# Mutating a minibinder against an Oligoflexus glutathione S-transferase family protein

The target is a glutathione S-transferase family protein from Oligoflexus.

Target sequence: MLKVYGNPNTRTMRVLWLLEELQVPSELQPVDLRKGEHHHPDYWRINPFGKVPCIAIESFSLAETSAICTWLADQHRERELIPAAGSRARGTHDQWLSFALTELEAPLWLVLKNTKLLPEVQRVPAIIPQALDDFARSCRIFAAHMQARPFVLGDNFQVVDIFMTSLVSWAQSLDAPGLDKGLVEYRDRMTQRPGFQRFREKYLEPAL

Starting binder sequence: MTVEELAAEKLKKLSNVSDEDIEKVIANDDELKKALKELGVDAKKFKKAFVKARGGFGLITEQDILYILEKLRRR

Here is the predicted structure of the unmutated complex.
């Protein structure tokens, strides 16, 4: 049984959403970040990075959302959620995945740390405008690419679309300036996918 | 702007408000309180769903809030 360690309203959502798109069963093992459970020695045995998410199956464990998601997609080739390893399309996929992490997420993460996550005494407020400017420049590159493309690689939903959707959502949540209307519409389309709807219903809605 | 959109816009501004203060902030905003009453949305039920959706990072969009309001509204 595949175990997912994390919290569904963090980067863990990328893994949980992908598993719904793949229709692969998993068991969520909550890791309470507020209680510091990600710092406990028992968790470090599974994940030496001490962050969420992490997956585990038998004696194998894996951290980093891009590593996890590309590995899971490669294990389920019939679902066609990632181009074949070694193909030119895989190169393009991995190019945009790297862009998502380094050029979109990294600046947004600096904003998040310095507005919401770090204790106030540890924050560096002066970094926020620069990080937002970096995000806005990279966002324009992404928006231009998405002109006339329903998905990052063109006609088909891929793992990279999960990451891009997550990051547009982060940008919207942070009221990041310059977020293109077309990217908001793209995010809205992604959240209408049945796999996203199953993820949200299963993990983000309270028991009613 | 619809009542739902007005409510969602105001509720998004609570993304960084502590769990225990959410109901008080709602109760002290007459326009928001009126909007939630018109929608038939209970503030305690909204708080529970809102806290779960935003998580510890306070990452929530107006679209997420509109979804919660639609699920909770009385018809």
């Amino acid at each position: 049984m595949l175990k997912v360690y994390g919290n569904p309203n963090t980067r863990t959502m990328r893994v949980l959403w992908l598993l719904e798109e793949l229709q692969v069963p998993s068991e969520l093992q909550p890791v309470d970040l507020r209680k510091g459970e990600h710092h406990h020695p028992d968790y470090w045995r599974i994940n030496p990075f001490g962050k969420v998410p992490c997956i585990a199956i038998e004696s194998f464990s894996l951290a980093e959302t891009s590593a996890i998601c590309t590995w899971l997609a490669d294990q389920h080739r019939e679902r066609e959620l990632i181009p074949a390893a070694g193909s030119r399309a895989r190169g393009t996929h991995d190019q945009w995945l790297s862009f998502a992490l380094t050029e979109l997420e990294a600046p947004l993460w600096l904003v998040l740390k310095n507005t919401k996550l770090l204790p106030e005494v540890q924050r560096v407020p002066a970094i926020i405008p620069q990080a937002l400017d970096d995000f806005a420049r990279s966002c324009r590159i992404f928006a231009a690419h998405m002109q006339a493309r329903p998905f990052v690689l063109g006609d088909n939903f891929q793992v990279v679309d999960i990451f891009m959707t997550s990051l547009v959502s982060w940008a919207q949540s942070l009221d990041a300036p310059g977020l293109d209307k077309g990217l908001v519409e793209y995010r809205d389309r992604m959240t209408q996918r049945p796999g996203f709807q199953r993820f949200r219903e299963k993990y983000l809605e309270p028991a009613l | 702007m619809t009542v739902e959109e007005l409510a969602a816009e105001k509720l998004k501004k609570l993304s960084n408000v502590s769990d225990e203060d959410i109901e008080k902030v709602i109760a002290n905003d007459d326009e928001l309180k009126k909007a939630l009453k018109e929608l038939g949305v209970d503030a305690k039920k909204f708080k529970k769903a809102f806290v779960k959706a935003r998580g510890g990072f306070g990452l929530i969009t107006e679209q997420d809030i509109l979804y919660i309001l639609e699920k909770l509204r009385r018809r």

All structures and outcomes here are computed predictions, not laboratory measurements.

1. Problem: The starting binder is the first reference. Its loop residue Gly56 grazes target Asn9 and Arg34, and Gln63 in helix 5 grazes target Arg187 and Asp188. What does Gly56Trp/Gln63Trp do? Solution: The calculation strongly disfavors it, so the reference stays. No reliable binding pose emerges. Tryptophan may be too bulky at either site, or the loop may miss glycine's flexibility.

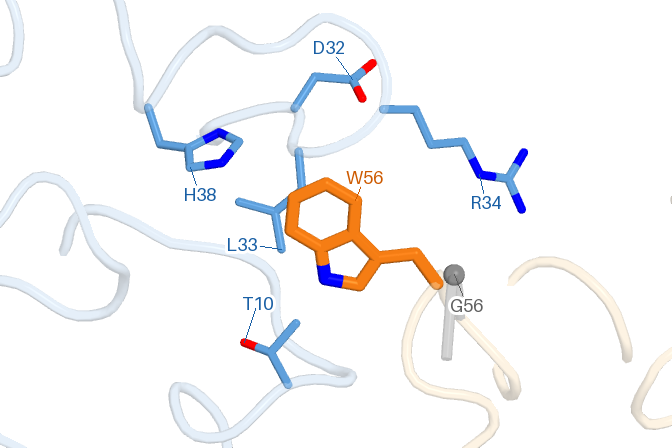
Gly56Trp overlaid on the reference pose near target Thr10, Leu33 and Arg34, with the old side chain gray, the new orange and target residues blue, as in all close-ups. Only one of the repeated predictions is pictured each time, with dashes for its possible hydrogen bonds; the text goes by what most predictions agree on, which may be fewer bonds.

2. Problem: Binder Lys52 in helix 4 lies against target Leu204 and Glu205, hydrogen-bonding to the latter's backbone, while Lys71 in helix 5 skims Glu205. How does Lys52Phe/Lys71Tyr fare? Solution: The modelled interface improves, and this design becomes the reference. Phe52 gives up that bond but rests on target Pro8, Leu204 and Ala207, keeping a backbone hydrogen bond to Asn9. Tyr71 meets target Glu205 and Leu208. Aromatic rings probably cover this largely nonpolar patch better than lysines, though neither mutation is tested alone.

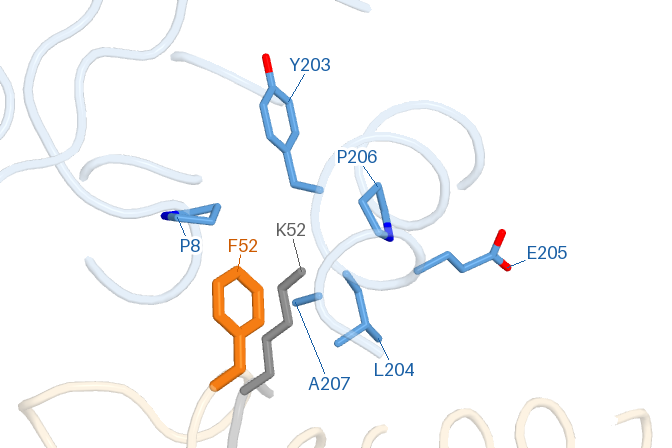
Lys52Phe beside target Pro8, Leu204, Glu205 and Ala207.

3. Problem: Binder Ala49 in helix 4 touches target Leu208. Tyr67 in helix 5 lies along target Arg200, Leu204 and Glu205, with a hydrogen bond to Glu205. What follows from Ala49Arg/Tyr67Glu? Solution: The pair is predicted to be very harmful and is dropped. The binder has no dependable placement. Possibly Glu67 loses the ring's packing and repels Glu205, while Arg49 puts a charge against a leucine.

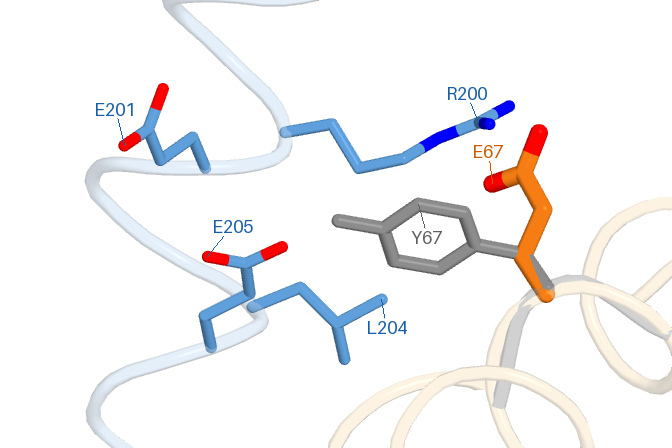
Tyr67Glu overlaid on the reference pose near target Arg200, Leu204 and Glu205.

4. Problem: Gly55 in the binder's loop brushes target Asn9, and Tyr71 covers target Glu205 and Leu208. What is the effect of Gly55Asn/Tyr71Leu? Solution: The modelled interface deteriorates sharply, leaving the reference unchanged. With the pose uncertain, contacts offer no explanation. The loop may need glycine's backbone freedom, or leucine may lack tyrosine's reach.

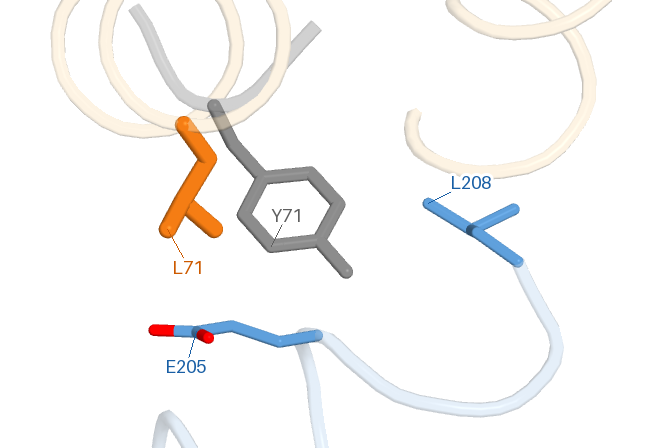
Tyr71Leu with target Glu205 and Leu208.

5. Problem: Binder Ser15 in helix 1 only just reaches target Lys116, and Gly56 lightly touches target Asn9 and Leu117. How does Ser15Asp/Gly56Pro compare? Solution: It is favored by the calculation, and both mutations join the reference. Pro56 nestles against target Thr10 and Leu33, whereas Asp15 merely grazes Lys116 and Ser173. Elsewhere, binder Gln63 gains a hydrogen bond to target Arg187, and binder Lys48 replaces Ala49 against target Leu208. Proline plausibly adds compact packing and stiffens the loop, but its share of the gain is unknown.

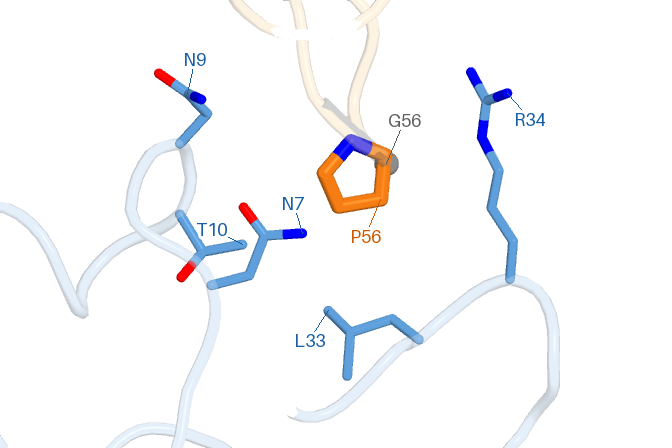
Gly56Pro near target Asn9, Thr10, Leu33 and Arg34.

6. Problem: Binder Asn16, in the loop after helix 1, hydrogen-bonds to target Lys116, and Gly55 makes glancing contact with target Asn9 and Arg34. What happens with Asn16Met/Gly55Thr? Solution: The calculation heavily disfavors this design, and the reference holds. No convincing pose is found. Methionine's side chain is a poor hydrogen-bond partner for lysine. Both Gly55 replacements also coincide with a lost pose, suggesting a need for glycine, although each comes with another mutation.

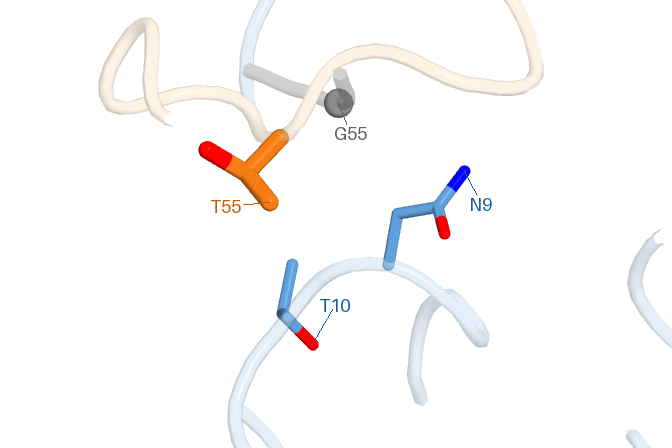
Gly55Thr next to target Asn9 and Thr10.

7. Problem: Leu59 in the binder's loop sits among target Leu112, Trp170, Ser173 and Leu174. Asp64 in helix 5 forms a salt bridge with target Arg187. What comes of Leu59Ile/Asp64Trp? Solution: A large deterioration of the modelled interface rules it out. Ile59 picks up target Lys116 but loses Leu174, and Trp64 trades the salt bridge for packing on target Arg200 and Leu204. The added nonpolar contact apparently cannot repay the lost charge pair, the altered fit at position 59, or both.

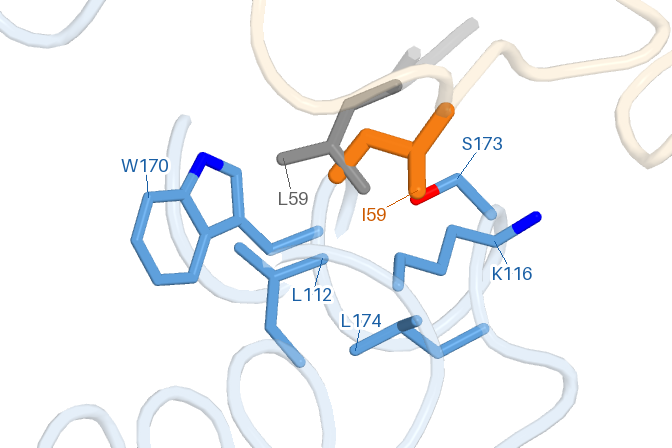
Leu59Ile among target Leu112, Lys116, Trp170, Ser173 and Leu174.

8. Problem: Binder Ala53 in helix 4 scarcely meets target Asn9, while loop residue Phe57 presses on target Trp109, Leu112 and Leu117. Where does Ala53Ile/Phe57Leu lead? Solution: The pair is predicted to be helpful and is carried forward. Ile53 reaches target Leu204 and Leu208, and Leu57 retains Trp109 and Leu112. Binder Ala49 returns to target Leu208 as Lys48 withdraws. Isoleucine may fill space that alanine leaves empty, though the smaller residue at 57 could also contribute.

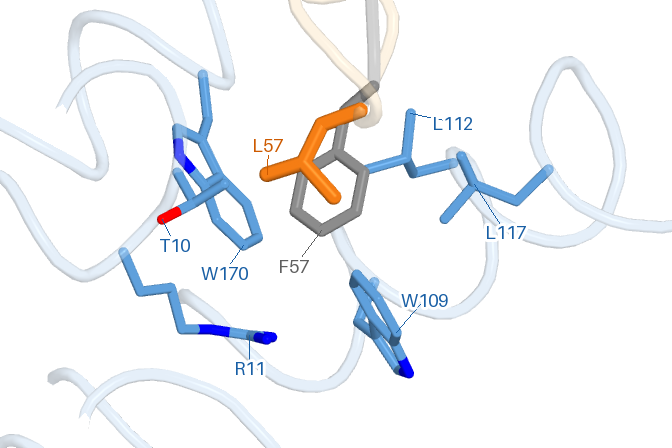
Phe57Leu near target Trp109, Leu112, Leu117 and Trp170.

9. Problem: Asp19 in binder helix 2 makes a salt bridge with target Arg34, and Leu59 occupies the pocket lined by target Leu112, Trp170, Ser173 and Leu174. What does Asp19Asn/Leu59Phe change? Solution: The modelled interface deteriorates greatly, so neither mutation is kept. Asn19 has no lasting target contact, and binder Asn16 loses its bond to target Lys116. Phe59 keeps leucine's partners, which points toward the lost polar contacts as the cause, although the ring may also crowd the pocket.

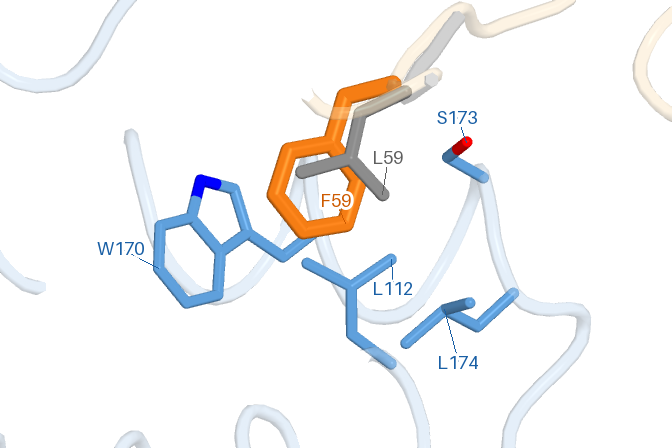
Leu59Phe among target Leu112, Trp170, Ser173 and Leu174.

10. Problem: Binder Leu59 fills that same pocket, and Tyr67 rests on target Arg200 and Glu205, hydrogen-bonding to the latter. How does Leu59Ile/Tyr67Phe perform? Solution: It is predicted to be harmful, and the reference stands. Ile59 again misses target Leu174, hinting that leucine's shape fits better. Phe67 still packs and reaches target Leu208, but lacks the hydroxyl for the hydrogen bond. Binder Lys12 also loses its salt bridge to target Asp175, and binder Asn16 its bond to target Lys116.

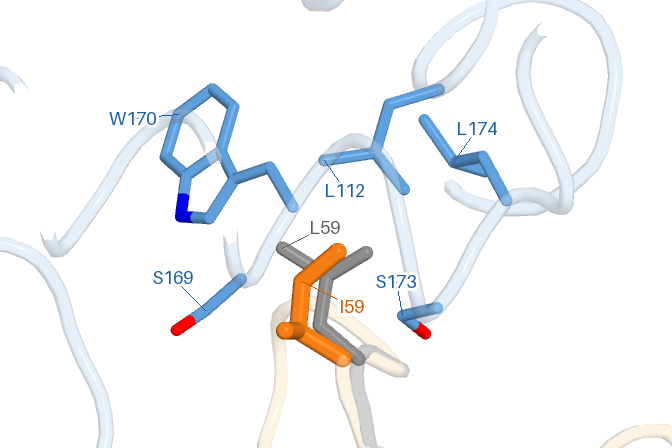
Leu59Ile with target Leu112, Trp170, Ser173 and Leu174.

11. Problem: Binder Ile53 contacts target Leu204 and Leu208, and Pro56 contacts target Thr10 and Leu33. What is expected of Ile53Val/Pro56Lys? Solution: The calculation strongly disfavors the pair, which is discarded. The binder's position becomes uncertain. Valine may be too short to reach the leucines, while lysine would loosen the loop and bring positive charge near target Arg34.

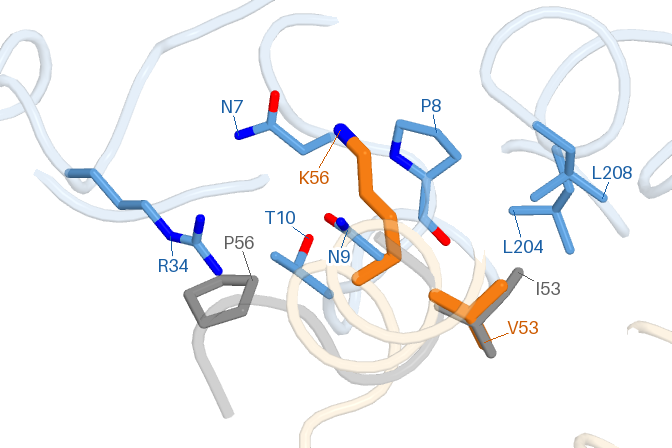
Pro56Lys and Ile53Val overlaid on the reference pose near target Thr10, Arg34, Leu204 and Leu208.

12. Problem: Binder Ala49 leans on target Leu208, while Phe52 covers target Leu204 and Ala207 and bonds through its backbone to Asn9. What results from Ala49Asp/Phe52Glu? Solution: This design is predicted to be severely harmful, and the reference remains. No trustworthy pose is obtained. Carboxylates are costly to strip of water, and this nonpolar patch probably offers them little in return.

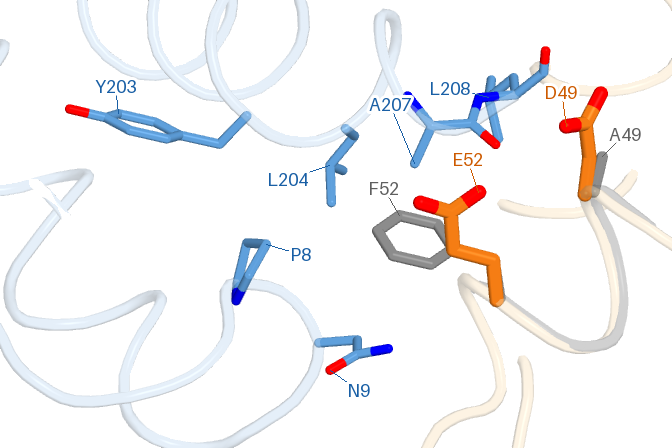
Phe52Glu and Ala49Asp overlaid on the reference pose near target Pro8, Leu204, Ala207 and Leu208.

13. Problem: Glu9 in binder helix 1 has no persistent target contact, and loop residue Thr61 lies against target Ser169, Gln172 and Ser173. How does Glu9Lys/Thr61Ser turn out? Solution: The modelled interface improves, making this the new reference. Ser61 touches target Gln172 and forms a backbone hydrogen bond to Ser173, while binder Gln63 gains a hydrogen bond to Gln172. The smaller serine may let the loop settle closer. Lys9 makes no steady contact, but an indirect effect of its charge remains possible.

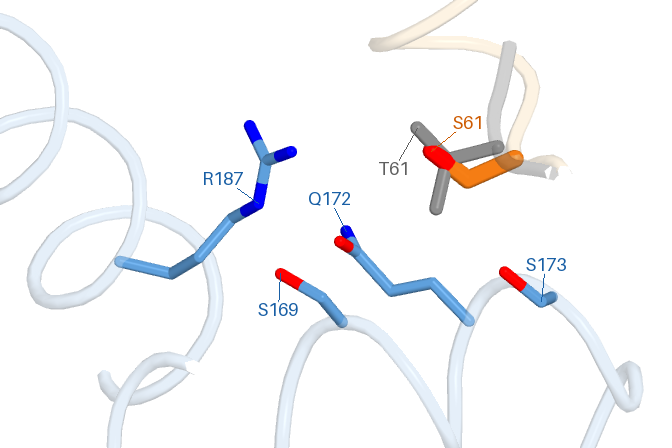
Thr61Ser beside target Ser169, Gln172, Ser173 and Arg187.

14. Problem: Binder Lys48 in helix 4 skims target Ala207 and Leu208, and Arg74 in helix 5 has no stable partner on the target. What does Lys48Leu/Arg74Lys bring? Solution: The pair is heavily disfavored by the calculation and is set aside. Neither new residue holds a target contact. Binder Ala49 leaves target Leu208, and binder Leu57 regains target Leu112. These small shifts do not explain so large a decline.

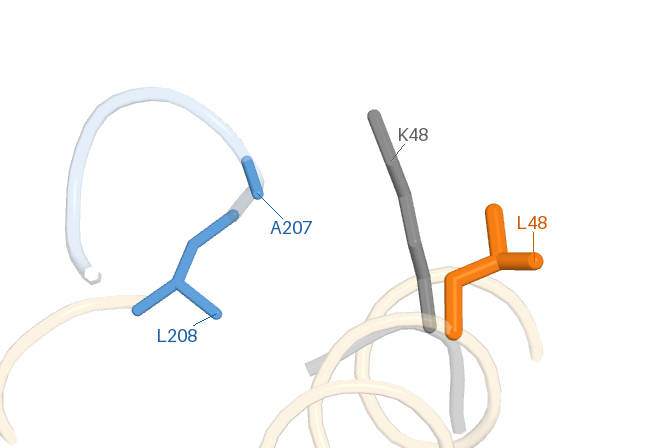
Lys48Leu near target Ala207 and Leu208.

15. Problem: Binder Ala49 touches target Leu208, and Ile53 spans target Leu204 and Leu208. What is the outcome of Ala49Ile/Ile53Val? Solution: The modelled interface deteriorates badly, so the reference is retained. Ile49 still meets Leu208, but Val53 loses both leucines and only brushes target Asn9. Together with design 11, this suggests that position 53 needs isoleucine's length, although extra bulk at 49 may also interfere.

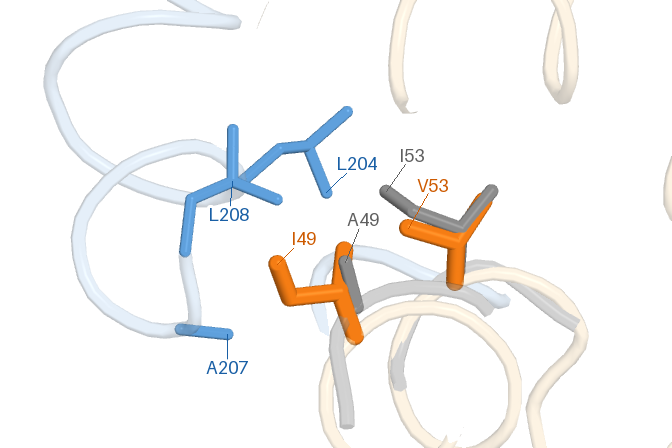
Ile53Val and Ala49Ile with target Leu204, Ala207 and Leu208.

16. Problem: Binder Leu57 now rests on target Trp109 and Leu117, and Leu59 sits among target Leu112, Trp170, Ser173 and Leu174. How does Leu57Ile/Leu59Lys fare? Solution: It is predicted to be highly harmful and is not adopted. The binder finds no reliable pose. Lysine would likely bury a charge in a mostly nonpolar pocket, and isoleucine's branching near the backbone may distort the loop.

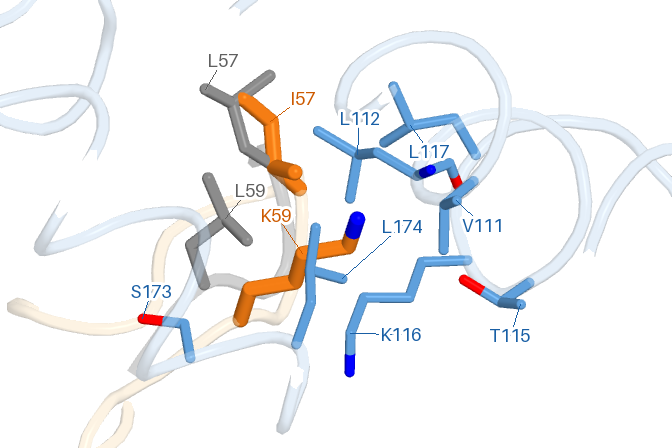
Leu57Ile and Leu59Lys overlaid on the reference pose near target Leu112, Lys116, Leu117 and Leu174.

The best overall is design 13, which carries Glu9Lys/Ser15Asp/Lys52Phe/Ala53Ile/Gly56Pro/Phe57Leu/Thr61Ser/Lys71Tyr. The calculation favors it far above the starting binder and is confident in its interface.

Final binder sequence: MTVEELAAKKLKKLDNVSDEDIEKVIANDDELKKALKELGVDAKKFKKAFVFIRGPLGLISEQDILYILEYLRRR

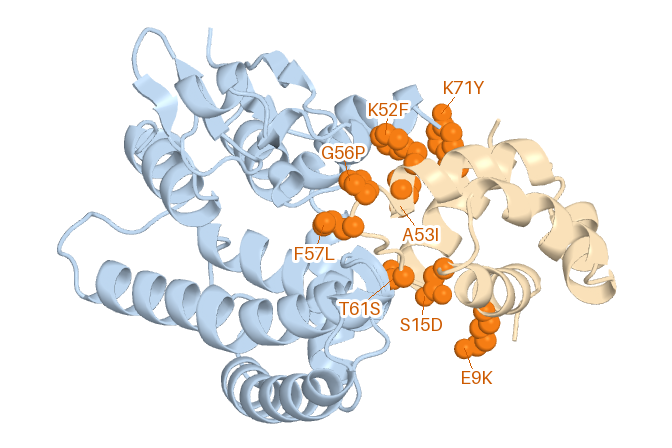
The whole final complex, with the target pale blue, the binder pale orange and side chains that differ from the start shown as orange spheres.

What does this target want from a binder? Since mutations come in pairs, each single-position preference is an inference. The predictions favor nonpolar cover for target Leu204, Ala207 and Leu208, supplied by a small Ala49, aromatic Phe52 and Tyr71, and a full-length Ile53. In the binder's loop, they favor glycine at 55, compact Pro56 against target Thr10 and Leu33, Leu57 against Trp109 and Leu117, and Leu59 in the pocket of Leu112, Trp170 and Leu174. A small Ser61 suits target Gln172 and Ser173.

Around this core, the predictions favor keeping the salt bridges from binder Lys12, Asp19 and Asp64 to target Asp175, Arg34 and Arg187, respectively. They likewise favor hydrogen bonds from binder Asn16, Gln63 and Tyr67 to target Lys116, Gln172 and Glu205. They disfavor designs that put charges at binder positions 49, 52 or 59, bulky residues at 56, valine at 53 or substitutes for Gly55, and those that trade polar partners for extra hydrophobic bulk.